Reshaping a nanobody against a ribosomal subunit interface protein

Our target is a ribosomal subunit interface protein from Armatimonas, possibly just one domain of it: MNIQVQGRHLVVSDVLRQHAELVLQRLGRQFPAIRHGHITLTLGRQEHQVDIRVWAEGLDLRSEAHGEDLYAALSRAAGKLERRLQKGNDRNYRFGNHHGQHATLRCPDQRPLARLRPET

The binder we start from is a nanobody: QVQLQESGGGLVQPGGSLRLSCAASGSLEDFNLLGWYRQAPGKQREQVATILWDDKQDYADSVKGRFTISRDNAKNTVYLQMNSLKPEDTAVYYCNAFRLHYGLSVDLSWGQGTQVTVSS

The site is helical, running along the target from D14 to Q30 and from Y71 to E82. The nanobody meets it with its long CDR3 loop, parts of CDR1 and CDR2, and some framework residues. Numbering is sequential along each chain and follows no antibody scheme. All structures here are computed, as is every verdict on whether binding rises, falls or holds. Each design is built on, and compared with, the best so far, which I call the working design.

We begin with V106F. This CDR3 valine rests against the target's Y71, and its backbone hydrogen-bonds to S75. The predicted effect is strongly negative. The binder can no longer be placed reliably, perhaps because the ring is awkward to fit into this arrangement of the loop.

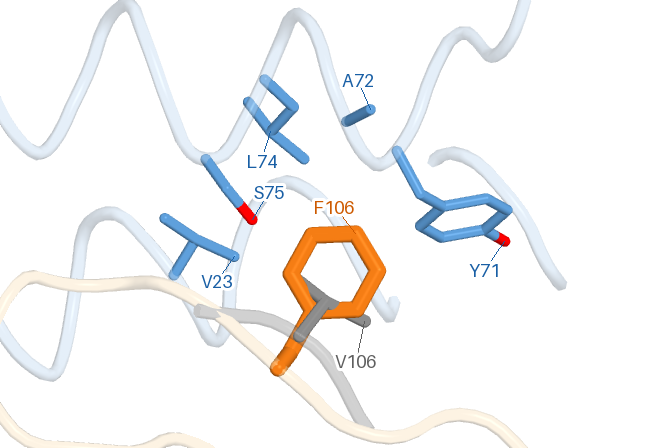
V106F overlaid on the earlier pose near target V23, Y71, L74 and S75, with the old side chain gray, the new one orange and target residues blue. Throughout, dashed lines are the polar contacts of just the one model drawn; a bond that most other predictions lack is treated as absent in the text.

N96L replaces an asparagine that hydrogen-bonds to the target's H19. Here the predicted effect is large and negative, and the binding position becomes uncertain. Leucine is similar in size, but its side chain cannot hydrogen-bond, which probably leaves the histidine without a partner.

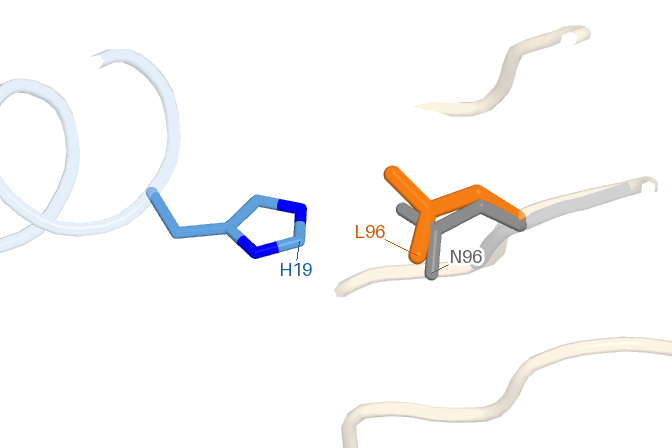
N96L overlaid on the earlier pose, beside target H19.

Next is G103L, at a glycine that only grazes the target's S75, G79 and E82. The predicted effect is negative. No dependable complex emerges; a branched, greasy side chain may suit this bend in the loop poorly.

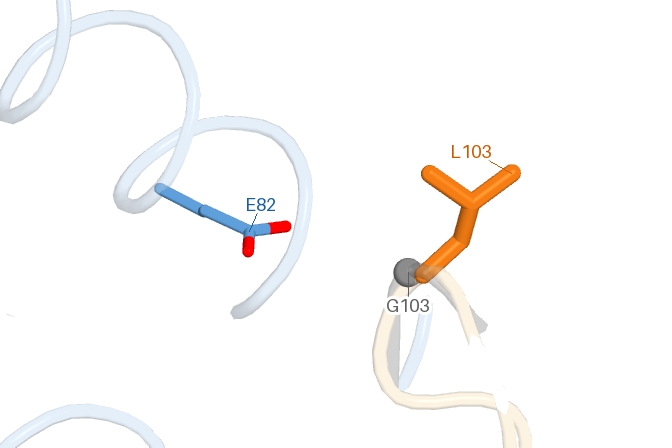
G103L beside target E82.

L104M changes a leucine lying against the target's R26, A78 and E82, with a backbone hydrogen bond to S75. The predicted effect is positive, and this becomes the working design. Methionine keeps those contacts and also reaches V23, L27 and G79. Its longer, flexible chain seems to fill the groove between the helices better.

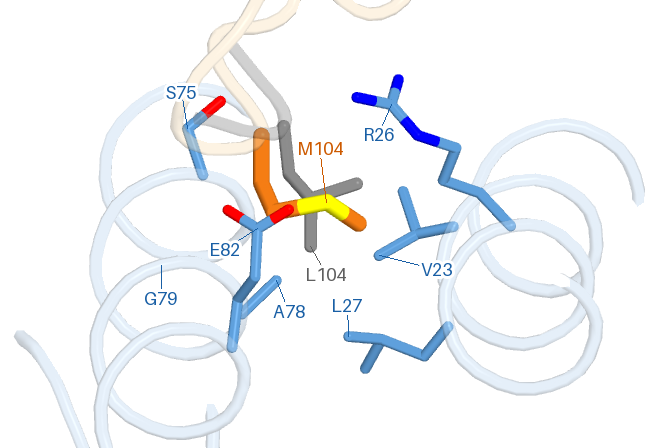
L104M among target V23, R26, L27, S75, A78, G79 and E82.

Next door, S105E replaces a serine that just brushes the target's S75. The predicted effect is neutral, so we keep serine. Glutamate makes the same faint contact, suggesting that this side chain contributes little.

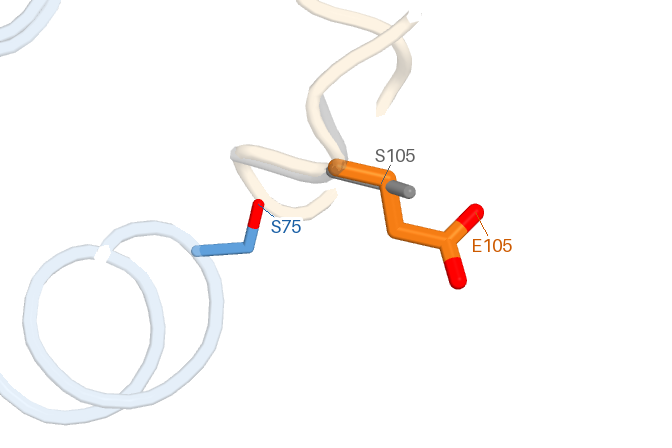
S105E beside target S75.

Now L100K. The leucine sits against the target's V23 and R26, and its backbone hydrogen-bonds to that arginine. The predicted effect is sharply negative, leaving no trustworthy complex. Lysine probably disturbs the nonpolar packing while bringing a positive charge close to another.

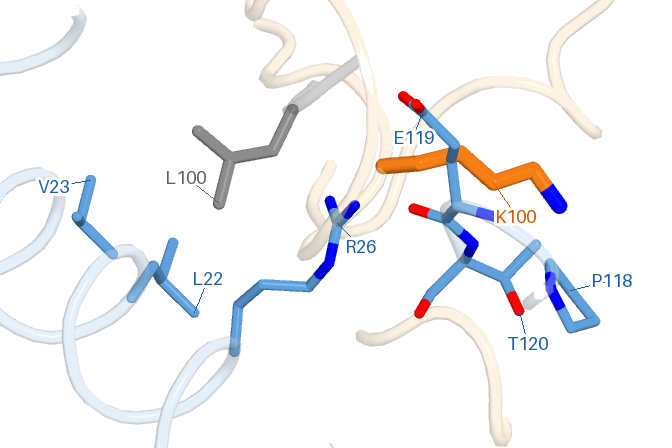
L100K overlaid on the earlier pose, near target L22, V23 and R26.

F98L removes a ring that touches the target's H19, L22 and Y71. Again the predicted effect is strongly negative. The binder's placement is unresolved, and I infer that leucine is too small to bridge the helices as phenylalanine does.

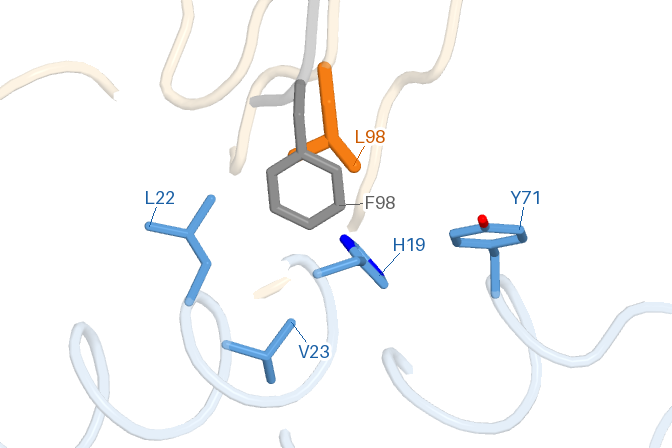
F98L among target H19, L22, V23 and Y71.

L100V+S105L changes both the leucine against the target's V23 and R26 and the serine near S75. Together they have a large negative predicted effect, with no reliable structure. Valine may fall short of the leucine's reach, but we cannot separate the replacements.

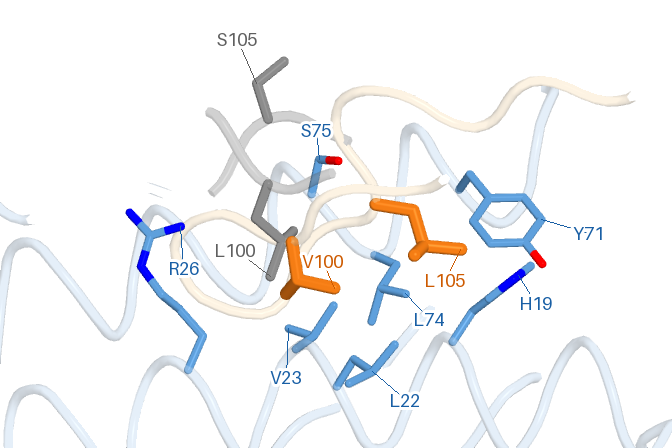
L100V+S105L overlaid on the earlier pose, near target V23, R26 and S75.

With Y102E, we replace a tyrosine that has only a glancing contact with the target's R26. The predicted effect is positive, and glutamate joins the working design. It has no consistent partner, so contacts do not explain the gain, though a negative charge near arginine may help.

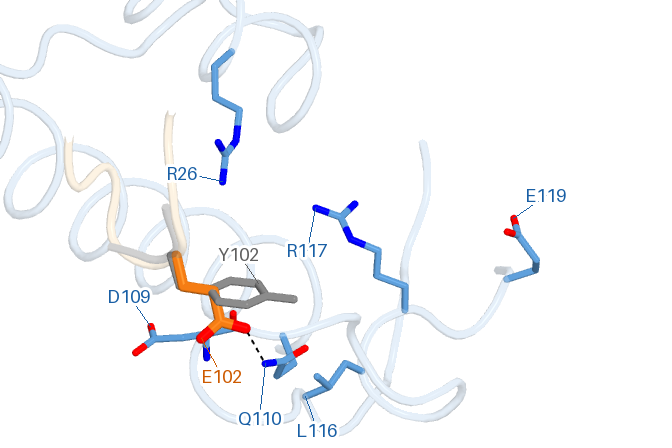
Y102E with target R26, R117 and E119.

F98V+E102D shrinks the ring against the target's H19, L22 and Y71 and shortens that unpartnered glutamate. The predicted effect is heavily negative, and the complex is poorly defined. Given F98L, losing the ring is the likelier cause, although aspartate may contribute.

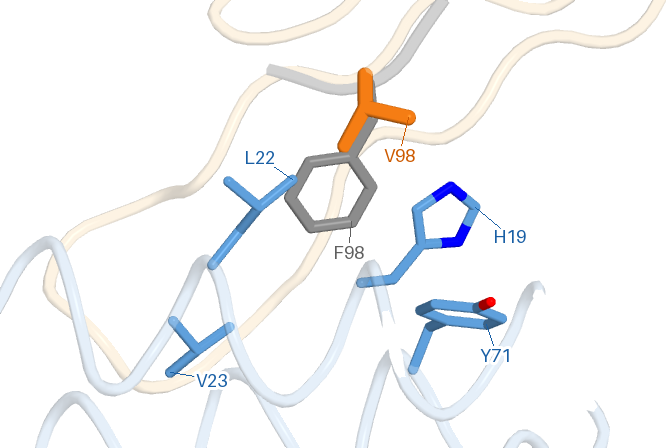
F98V overlaid on the earlier pose, among target H19, L22, V23 and Y71.

Over in CDR2, L52Y replaces a leucine that skims the target's L22. The predicted effect is negative. The nanobody adopts a different pose, with tyrosine against the target's L61 and R84 and hydrogen-bonded to the backbone of R62. These contacts apparently do not make up for the original arrangement.

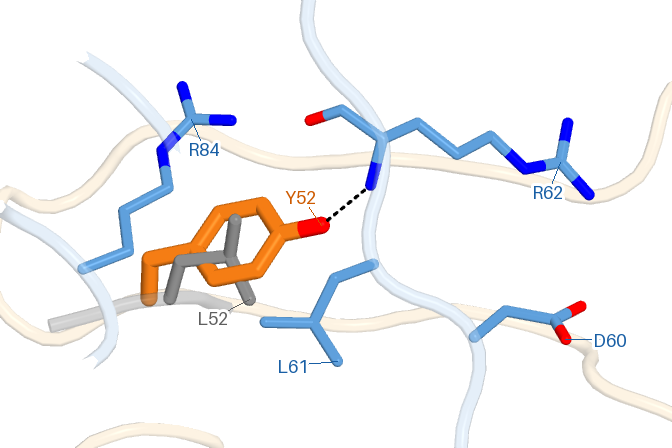
L52Y, with the old binder overlaid on the new pose, near target L61, R62 and R84.

N32K+N96Y changes a CDR1 asparagine lightly touching the target's L22 and R29, along with the asparagine bonded to H19. For this pair, the predicted effect is strongly negative, and no credible placement remains. Tyrosine could crowd H19 and lysine could repel R29; either might be responsible.

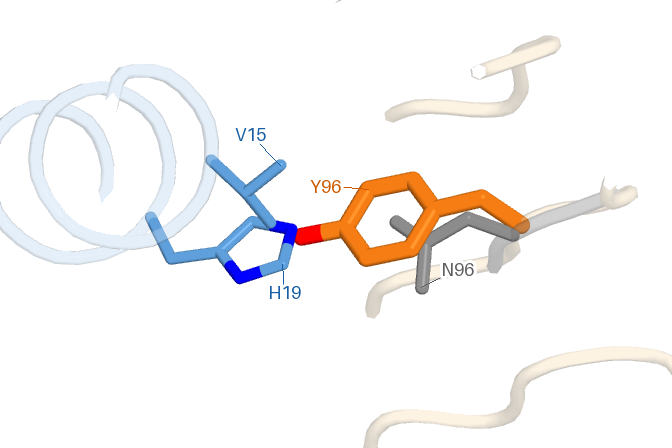
N96Y overlaid on the earlier pose, near target V15 and H19.

D58Y changes a CDR2 aspartate with no lasting contact to the target. Its predicted effect is large and negative. Tyrosine finds no steady partner either, so the contacts offer no explanation.

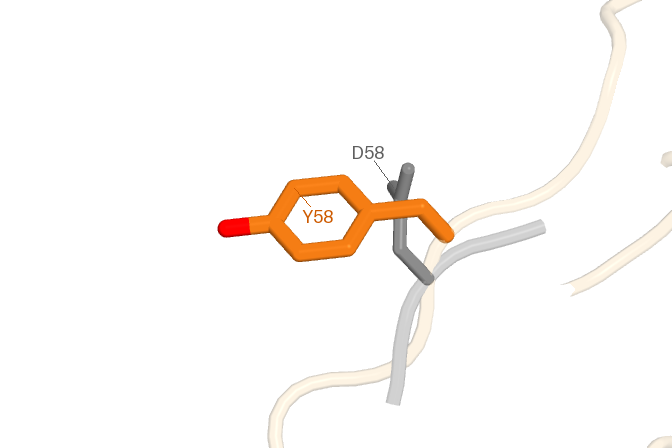
D58Y, with no target residue close enough to draw.

Staying in CDR2, W53S removes a tryptophan that leans on the target's R29. The predicted effect is positive, giving us a new working design. Serine makes no regular contact, but the binder's H101 gains a backbone hydrogen bond to R26. Removing the bulky ring may let CDR3 settle more comfortably.

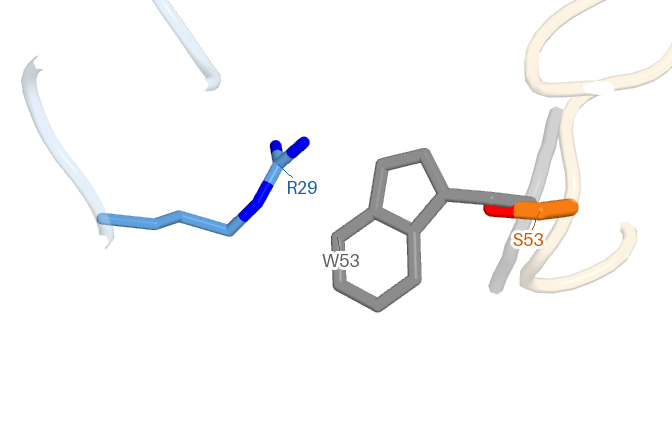
W53S beside target R29.

G103N+M104W replaces the glycine near the target's S75, G79 and E82, and the methionine in the groove beside R26, L27 and A78. The predicted effect is positive, and both are carried forward. Tryptophan spans the groove from V23 to E82, keeps the backbone bond to S75 and adds a hydrogen bond to E82, while asparagine only grazes R26. The binder's E102 gains a backbone bond to R26, as L100 and V106 lose theirs to R26 and S75, respectively. A large ring with a hydrogen-bond donor plausibly suits this groove, but neither replacement is tested alone.

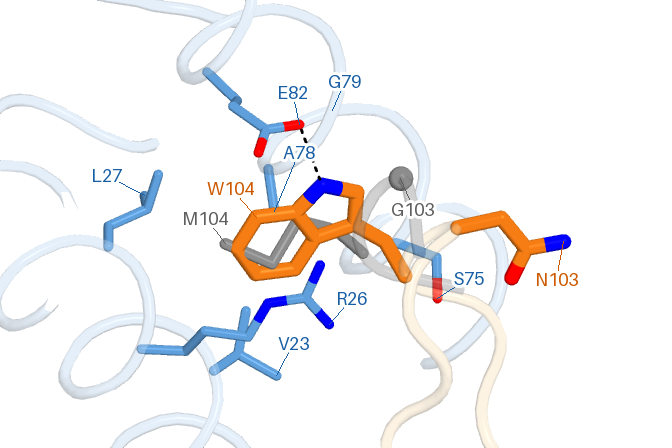
G103N+M104W among target V23, R26, L27, S75, A78, G79 and E82.

L33I changes a CDR1 leucine resting on the target's L22. The predicted effect is negative. Isoleucine touches both Q18 and L22, and the binder's N32 and L100 now press on L22 too. However, its Q47 and N96 lose their hydrogen bonds to Q18 and H19, which probably outweighs the extra packing.

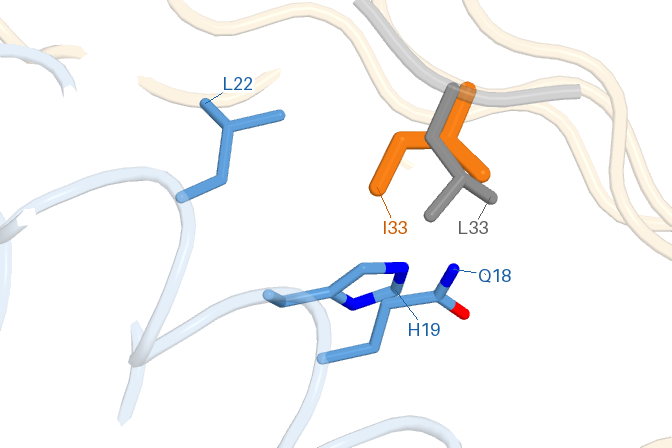
L33I beside target Q18, H19 and L22.

H101G+V106F changes the histidine whose backbone bonds to the target's R26 and the valine against Y71. The predicted effect is negative. Glycine retains its bond, and the binder's L100 regains one to R26 as E102 loses its own. This time phenylalanine finds a place against the target's V23, Y71, L74 and S75. The ring may still strain the loop, or glycine may loosen it.

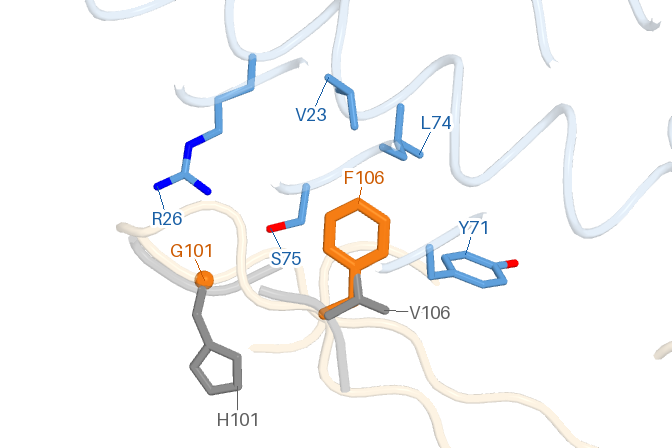
H101G+V106F near target V23, R26, Y71, L74 and S75.

D58Y returns on the current working design, where the aspartate still has no stable partner. The predicted effect is negative. The pose shifts, bringing tyrosine against the target's D14 and V15 with a hydrogen bond to Q18. Other new contacts form, but the binder's L33 leaves L22 and its Y37 loses V15 and Q18, apparently a poor exchange.

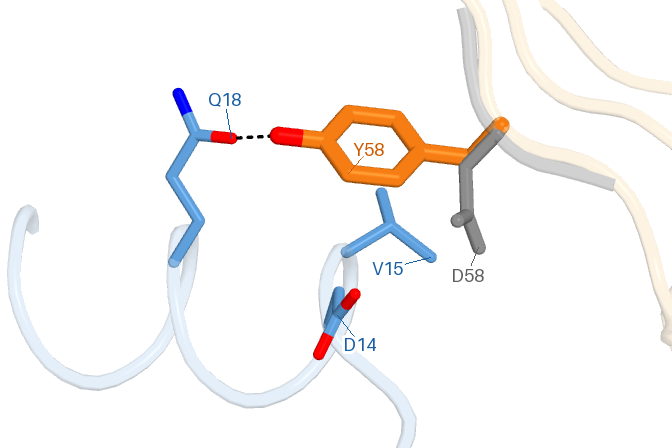
D58Y, with the old binder overlaid on the new pose, near target D14, V15 and Q18.

The best design overall therefore carries W53S+Y102E+G103N+L104W relative to the start. Its predicted binding is far better, and its interface is modelled with confidence: QVQLQESGGGLVQPGGSLRLSCAASGSLEDFNLLGWYRQAPGKQREQVATILSDDKQDYADSVKGRFTISRDNAKNTVYLQMNSLKPEDTAVYYCNAFRLHENWSVDLSWGQGTQVTVSS

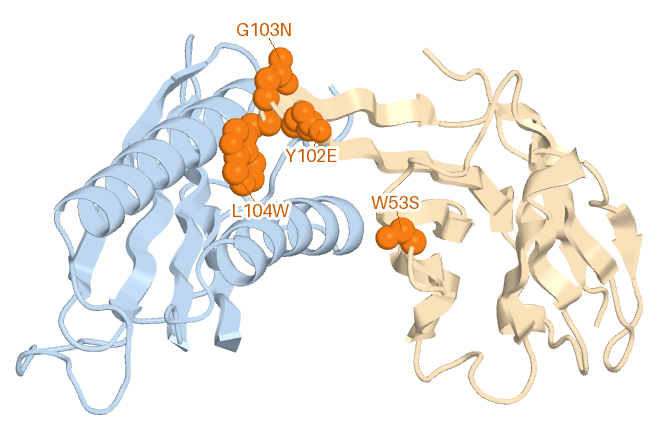
The final complex, with the target pale blue, the binder pale orange and side chains that differ from the start as orange spheres.

So what does this target want? The predictions favor a large, mostly nonpolar side chain at binder position 104, filling the groove between the helices: methionine improves on leucine, and tryptophan, paired with N103, does better still. They favor the binder's F98 across H19, L22 and Y71, its L100 against V23 and R26, and compact V106, alongside L108, at Y71. The binder's L33 covers L22, and its Y37 and W110 cover V15.

Around that packing, the predictions favor hydrogen bonds from the binder's N96 to H19, its Y37 and Q47 to Q18, and its CDR3 backbone to R26 and S75. Serine at 53 and glutamate at 102 are preferred to the original rings. They argue against shrinking F98, putting lysine at 100, replacing N96 with a nonpolar or bulky residue, or placing leucine at 103, phenylalanine at 106, isoleucine at 33, or tyrosine at 52 or 58. In these models, new contacts are a poor bargain when they displace the ones already holding the helices.